The target is a bacterial protein containing a DUF2267 domain. Its binding site is mostly helical and mixes nonpolar side chains with polar and charged ones.

Target sequence: MSATGLEVFDTTIHKTHSWLKEIMETLGIEDRHRAYMALRAVLHALRDRLTVEETAQLAAELPMLIRGLFYEGWDPTGKPLKERHKEAFLAHVARELKTPSGPALDPEAATRAVFKVLSQKVSQGEIRDVLNLLPKEIRELWLQG

Starting design, a 71-residue minibinder: MSEREKRVKDALEFLRFLAEVVRSPGGFFPVGSEEEYNEFKKSAAKVIMEEFGVSREEAERLLEEVEREMQ

Computed backbone of the complex, before any changes:
């Protein structure tokens, strides 16, 4: 049968599980939906601070399902956003973390957790390229607090 | 909640996430045919059996539950 098609889906589903598990462990949570919300929110905030070319380069290193999430709702017009302060970045994350039920995750904690998994799963060269683009305050969220 | 109940709950939440991602507008992974959808479901069942320790019967039941939620 279609072993090739099954393998592609197996691989991306396994990798997606691994990314979510790492985020849950870093945040100390058992709620997988909250981990997914963190991943989506932070990837979108990061994406909107990259050029089109840099967005495509980072996307190429994401698992297939996460790449789809990364591109969801993307409007490259007017990007990268020019705001330098971490508060604007965290406000972007906070807006996407809102849920109709229950308290939202702390945006800074969510940001740091997703940045950590990116550093673990994406090549060092691509992480360096992304960090070089980011304003200092946002880069410092990635490197430490 | 028992250990088994936690594994089943975790598997269900993961399947709900997969369904949301697959159906997300503007994503790069649209499941565009019935055949692709069926292969994706087989892979999802296999992965939750492997990673969450649910039985094949449980995996099939959870997939049916998520599909009903999508309607």
């Amino acid at each position: 049968m279609s072993a090739t098609g099954l393998e592609v889906f197996d691989t991306t589903i396994h990798k997606t599980h691994s990314w979510l598990k790492e985020i849950m462990e870093t945040l100390g949570i058992e709620d997988r939906h909250r981990a997914y919300m963190a991943l989506r929110a932070v990837l979108h905030a990061l994406r909107d601070r990259l050029t089109v070319e840099e967005t495509a380069q980072l996307a190429a290193e994401l698992p297939m399902l996460i790449r789809g999430l990364f591109y969801e709702g993307w409007d490259p017009t007017g990007k990268p956003l020019k705001e330098r302060h971490k508060e604007a970045f965290l406000a972007h994350v906070a807006r996407e973390l809102k849920t109709p039920s229950g308290p939202a995750l702390d945006p800074e904690a969510a940001t740091r957790a997703v940045f950590k998994v990116l550093s673990q799963k994406v090549s060092q060269g691509e992480i360096r390229d992304v960090l070089n683009l980011l304003p200092k305050e946002i880069r410092e969220l990635w490197l430490q607090g | 909640m028992s250990e088994r109940e936690k594994r089943v709950k975790d598997a269900l939440e993961f399947l709900r996430f997969l369904a949301e991602v697959v159906r997300s507008p503007g994503g790069f992974f649209p499941v565009g045919s019935e055949e692709e959808y069926n292969e994706f479901k087989k892979s999802a069942a296999k992965v939750i059996m492997e990673e969450f320790g649910v039985s094949r019967e449980e995996a099939e039941r959870l997939l049916e539950e998520v599909e009903r939620e999508m309607q």

Each round makes one change to the baseline, the best design so far. All structures and effects on binding described here are computed estimates, not measurements.

## Round 1: position 43

The binder's second helix takes S to V at position 43. S43 lies against target F9 and D10, hydrogen bonding to D10 and the backbone of L6.

The predicted result is a decrease in binding, so serine stays. Valine touches target L6, F9, D10 and I13, but these contacts apparently cannot replace the hydroxyl's hydrogen bonds.

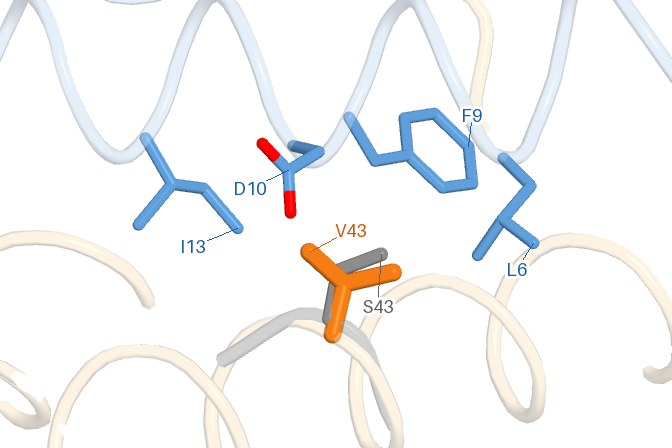
S to V at position 43, with the old side chain gray, the new one orange and target L6, F9, D10 and I13 blue. Each close-up shows one of several predicted models, with close polar atoms joined by dashes; the text goes by what most predictions agree on, which may be fewer bonds.

## Round 2: position 14

The first helix takes F to Q at position 14. Binder F14 sits among target I13, T16, H17, L20 and R32.

Predicted binding is far down against the baseline, and the change is dropped. No reliable pose emerges, which suggests that a flexible amide cannot stand in for the broad nonpolar ring.

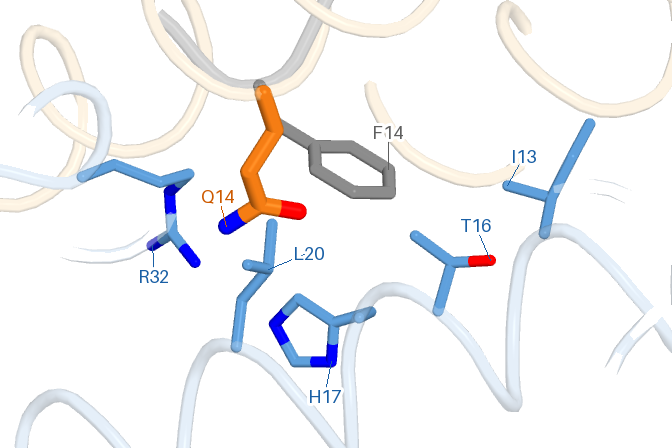
F to Q at position 14, overlaid on the earlier pose, with target I13, T16, H17, L20 and R32.

## Round 3: position 14

F to H at position 14 exchanges the same binder ring, nestled against target I13, T16, H17, L20 and R32, for another aromatic one.

Modelled affinity falls sharply, so F14 remains. The variant cannot be placed with confidence. Histidine is probably too small or polar for this patch.

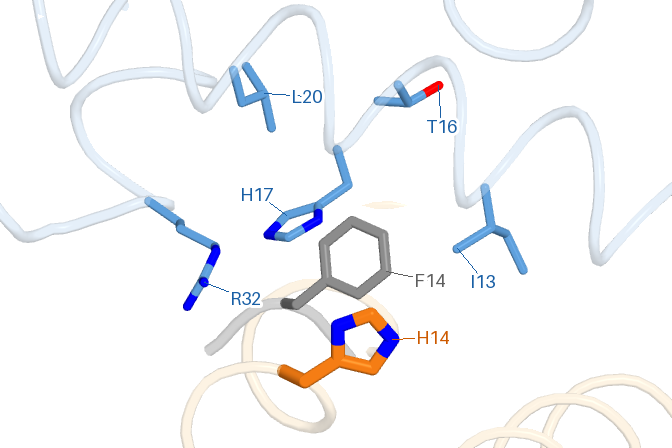
F to H at position 14, with target I13, T16, H17, L20 and R32.

## Round 4: position 29

In the binder's loop, F to V at position 29 replaces a ring resting on target F9, M64 and L65.

The expected effect on affinity is beneficial, and V29 enters the baseline. Valine only grazes target M64, L65 and G68, so its own contacts do not explain the gain. A smaller residue may let the loop settle more comfortably.

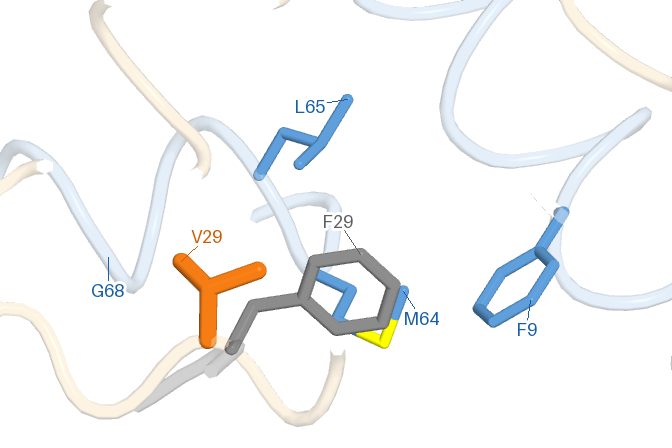
F to V at position 29, with target F9, M64, L65 and G68.

## Round 5: position 22

V to I at position 22 enlarges a first-helix residue that just brushes target L65.

This is likely an improvement, and I22 is carried forward. Contact with L65 remains light, but a backbone hydrogen bond appears between binder P25 and target G73. The extra carbon may help position the neighbouring loop.

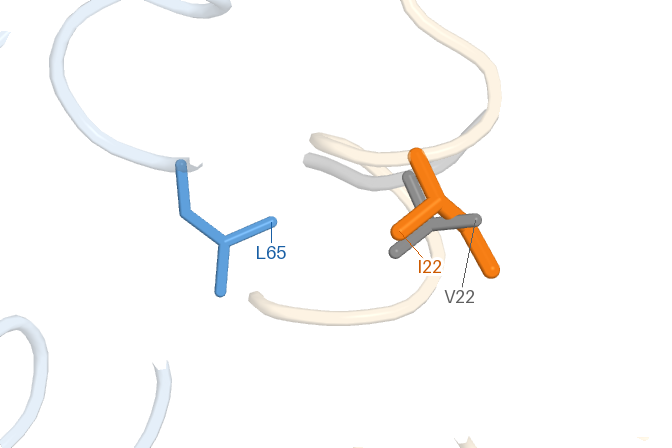
V to I at position 22, with target L65.

## Round 6: position 22

I to M at position 22 puts an unbranched chain where isoleucine lightly touches target L65.

For predicted binding, the change is strongly detrimental, so I22 stays. Methionine makes no consistent target contact, and the bond from binder P25 to target G73 disappears. Branching near the backbone, shared by valine and isoleucine, may support the local structure.

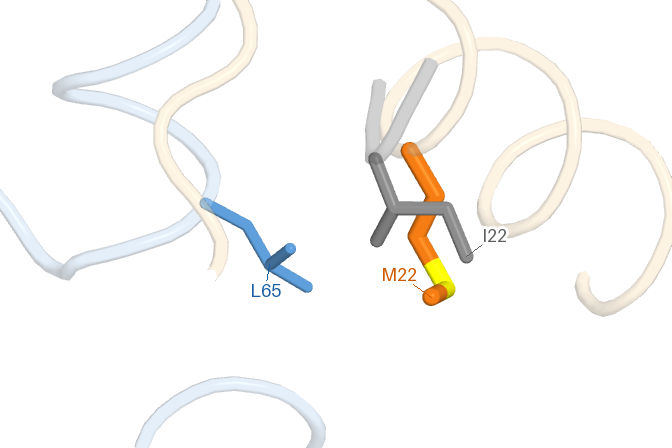
I to M at position 22, with target L65.

## Round 7: position 44

The second helix takes A to L at position 44, where alanine scarcely reaches target I13.

The computed result is a large decrease in binding, and alanine is retained. With no dependable pose, the cause is uncertain, but leucine may crowd the interface or the binder's own core.

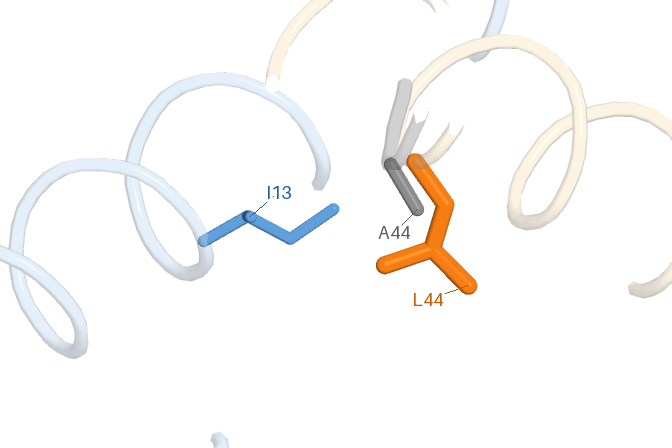
A to L at position 44, with target I13.

## Round 8: position 17

F to M at position 17 replaces a first-helix ring that contacts target T16, L20, Y36 and L69.

Predicted binding is up against the baseline, which now takes M17. Methionine keeps only target T16 and Y36 as close partners. Its flexible chain may fit with less strain, though the contacts alone do not show this.

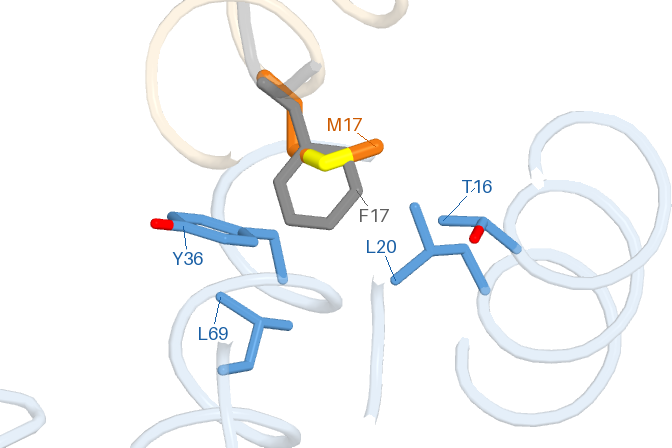
F to M at position 17, with target T16, L20, Y36 and L69.

## Round 9: position 27

G to Y at position 27 adds a side chain where the binder's loop skims target R67, G68, Y71 and E72.

The variant's modelled affinity is lower than the baseline's, so glycine stays. Tyrosine does lean on target Y71, but the loop may need glycine's backbone freedom more than this contact.

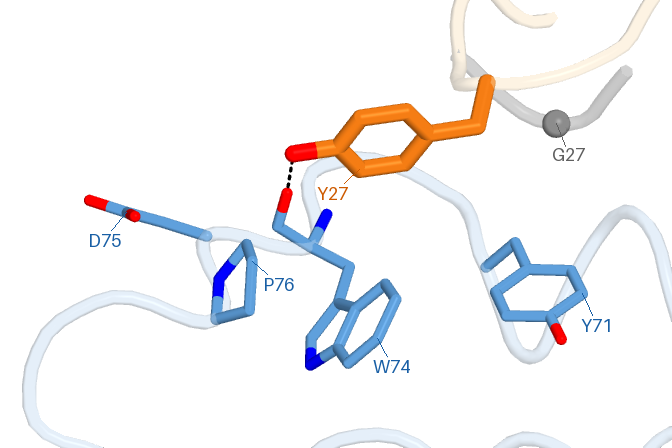
G to Y at position 27, with the old binder overlaid on the new pose, near target Y71, W74, D75 and P76.

## Round 10: position 17

M to Y at position 17 returns a ring to the first helix, where methionine meets target T16 and Y36.

The expected effect on affinity is severely detrimental, and M17 is kept. Tyrosine contacts target T16, L20 and Y36, much as phenylalanine does. Both rings may fit awkwardly, and tyrosine's hydroxyl may add a penalty in these largely nonpolar surroundings.

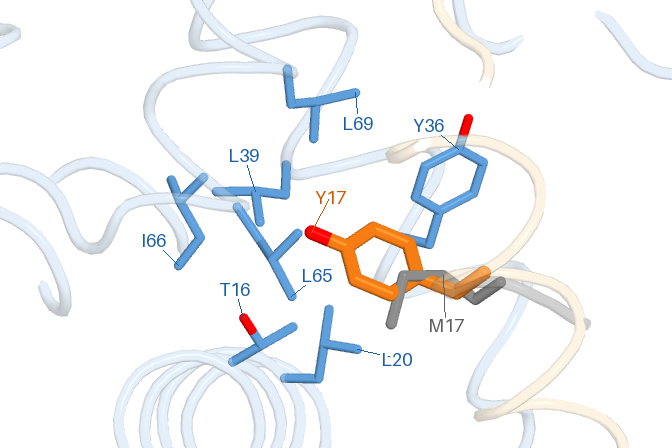
M to Y at position 17, with target T16, L20, Y36 and neighbouring residues.

## Round 11: position 46

K to Y at position 46 replaces a second-helix lysine that forms a salt bridge with target D10.

This is likely a setback, so lysine remains. Tyrosine makes only glancing contact with target H14. Binder V21 and F28 gain contacts with target Y36 and Y71, respectively, but the lost charge pair probably matters more.

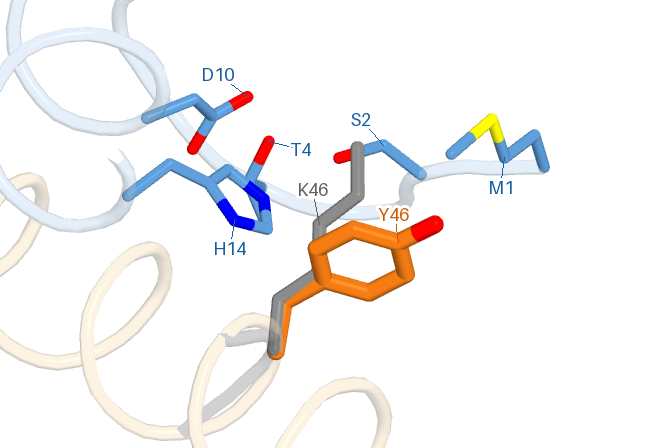
K to Y at position 46, with target M1, S2, T4, D10 and H14.

## Round 12: position 40

F to W at position 40 enlarges a second-helix ring seated on target F9, I13 and L65.

For predicted binding, the change is detrimental, and F40 stays. Tryptophan keeps the same partners and binder V21 gains target Y36, but binder E39 loses target L6. The larger ring may nudge its helix out of place.

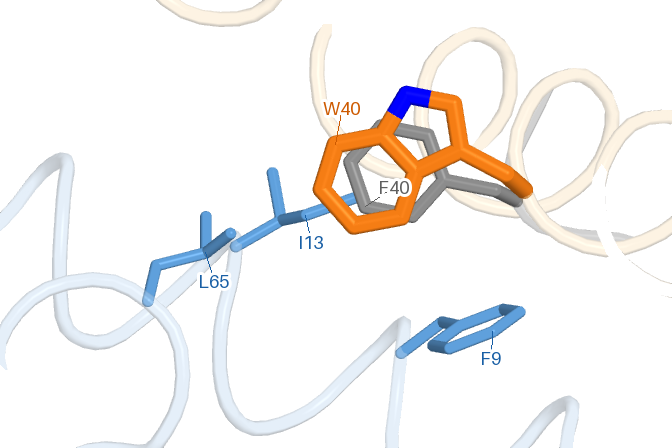
F to W at position 40, with target F9, I13 and L65.

## Round 13: position 21

The first helix takes V to D at position 21, where valine lies against target L65 and L69.

The computed result is a steep drop in binding, so valine is retained. Aspartate leaves the leucines to touch and hydrogen bond with target Y36. Binder E20 loses its hold on that tyrosine, and binder L18 loses target I13. The charge probably suits the leucine patch poorly and competes with E20.

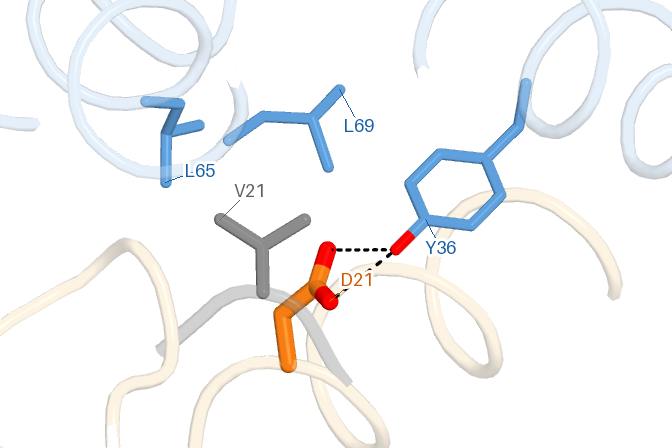
V to D at position 21, with target Y36, L65 and L69.

## Round 14: position 13

E to P at position 13 removes a negative charge in the binder's first helix, close to the likewise negative target D31.

Predicted binding is down against the baseline, and glutamate stays. Proline has no lasting target contact. Lacking a backbone NH, it probably disturbs the helix enough to outweigh any relief from repulsion.

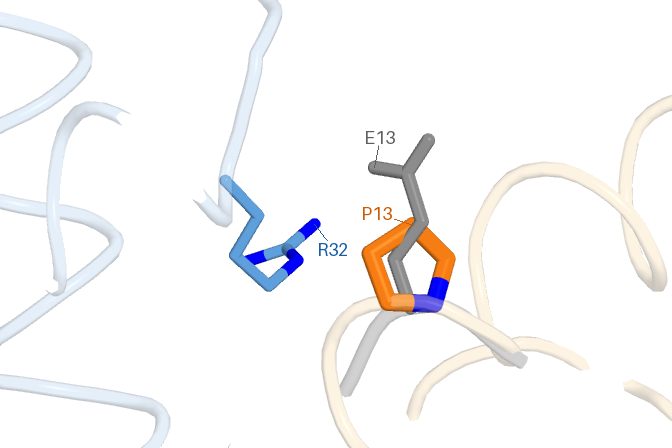
E to P at position 13, with target R32.

## Round 15: position 30

In the binder's loop, P to L at position 30 replaces a proline resting on target M64.

Modelled affinity decreases, so proline is kept. Leucine reaches target F9, M64 and L65, and binder E20 and V21 gain contacts, but binder S24 no longer presses against target E72. Proline's rigidity may be worth more than the added contact.

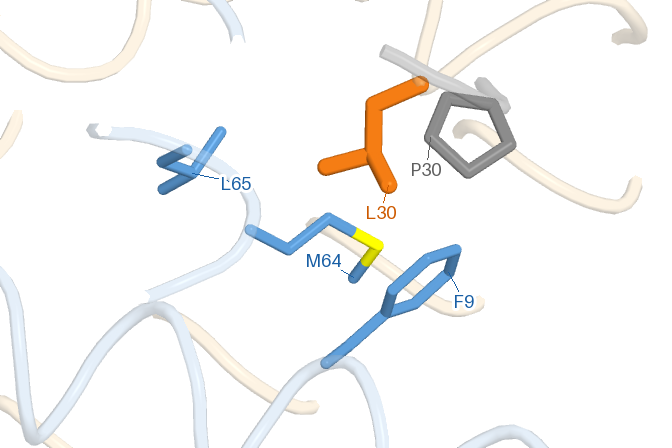
P to L at position 30, with target F9, M64 and L65.

## Round 16: position 51

E to H at position 51 alters a second-helix residue that touches target H14 and H17 and hydrogen bonds to H14.

The expected effect on affinity is detrimental, and E51 remains. Histidine keeps the hydrogen bond and the H17 contact but lies less snugly against H14. New interactions elsewhere, including a salt bridge from binder D10 to target R32, do not compensate. A carboxylate may better complement the target's histidines.

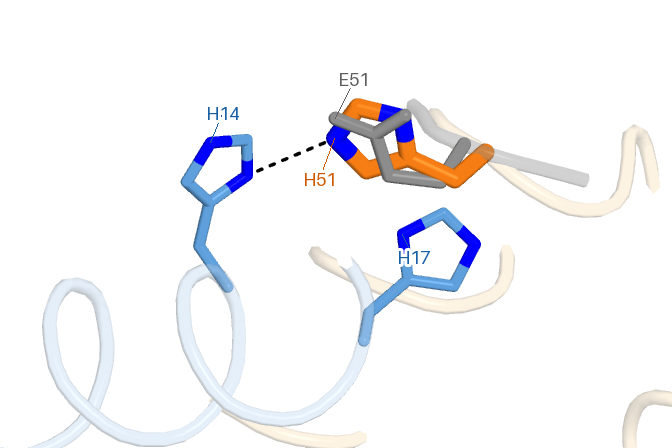
E to H at position 51, with target H14 and H17.

## Round 17: position 14

F to N at position 14 puts a short amide where the binder's ring meets target I13, T16, H17, L20 and R32.

This is likely a major setback, so F14 stays. As with glutamine and histidine, no trustworthy pose results, again suggesting a need for nonpolar bulk.

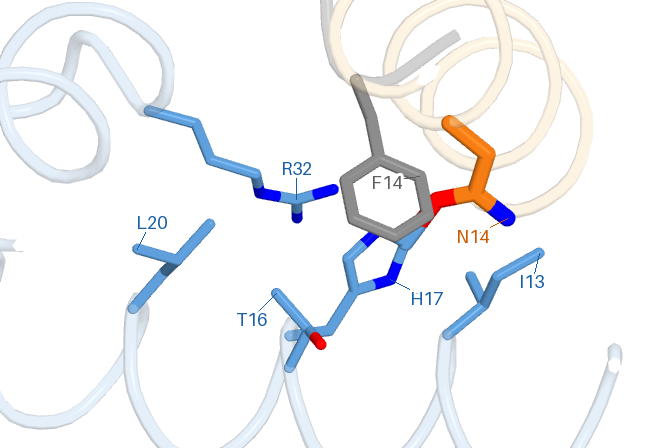
F to N at position 14, with target I13, T16, H17, L20 and R32.

## What the target favors

The best design combines F to V at position 29, V to I at position 22 and F to M at position 17. It is predicted to bind far better than the start, with a confidently modelled interface.

Final sequence: MSEREKRVKDALEFLRMLAEVIRSPGGFVPVGSEEEYNEFKKSAAKVIMEEFGVSREEAERLLEEVEREMQ

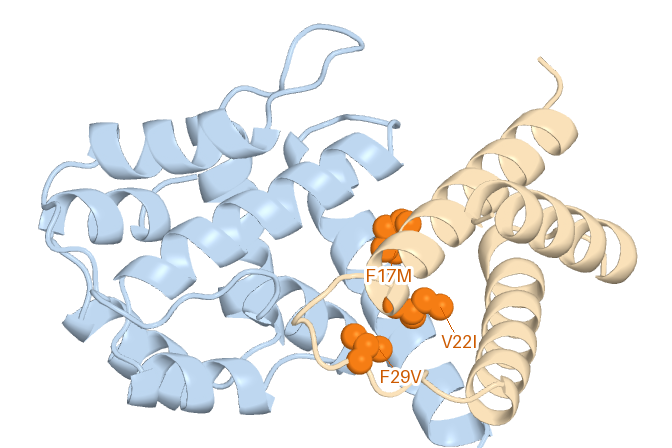
The final complex, with the target pale blue, the binder pale orange and side chains that differ from the start as orange spheres.

The predictions favor a nonpolar centre: binder F14 on the patch around target I13 and L20, binder V21 on target L65 and L69, and binder F40 on target F9, I13 and L65. Around it they favor matched polar groups, with the binder's S43 hydroxyl and K46 charge facing target D10, and its E51 carboxylate beside target H14 and H17.

Elsewhere on the binder, they prefer flexible methionine to a ring at 17, branched isoleucine at 22 and compact valine at 29, with G27 and P30 preserved in the loop. They disfavor polar replacements at 14, aspartate at 21, proline at 13 and extra bulk at 40 or 44. On this surface, a side chain's fit appears to matter more than how many target residues it touches.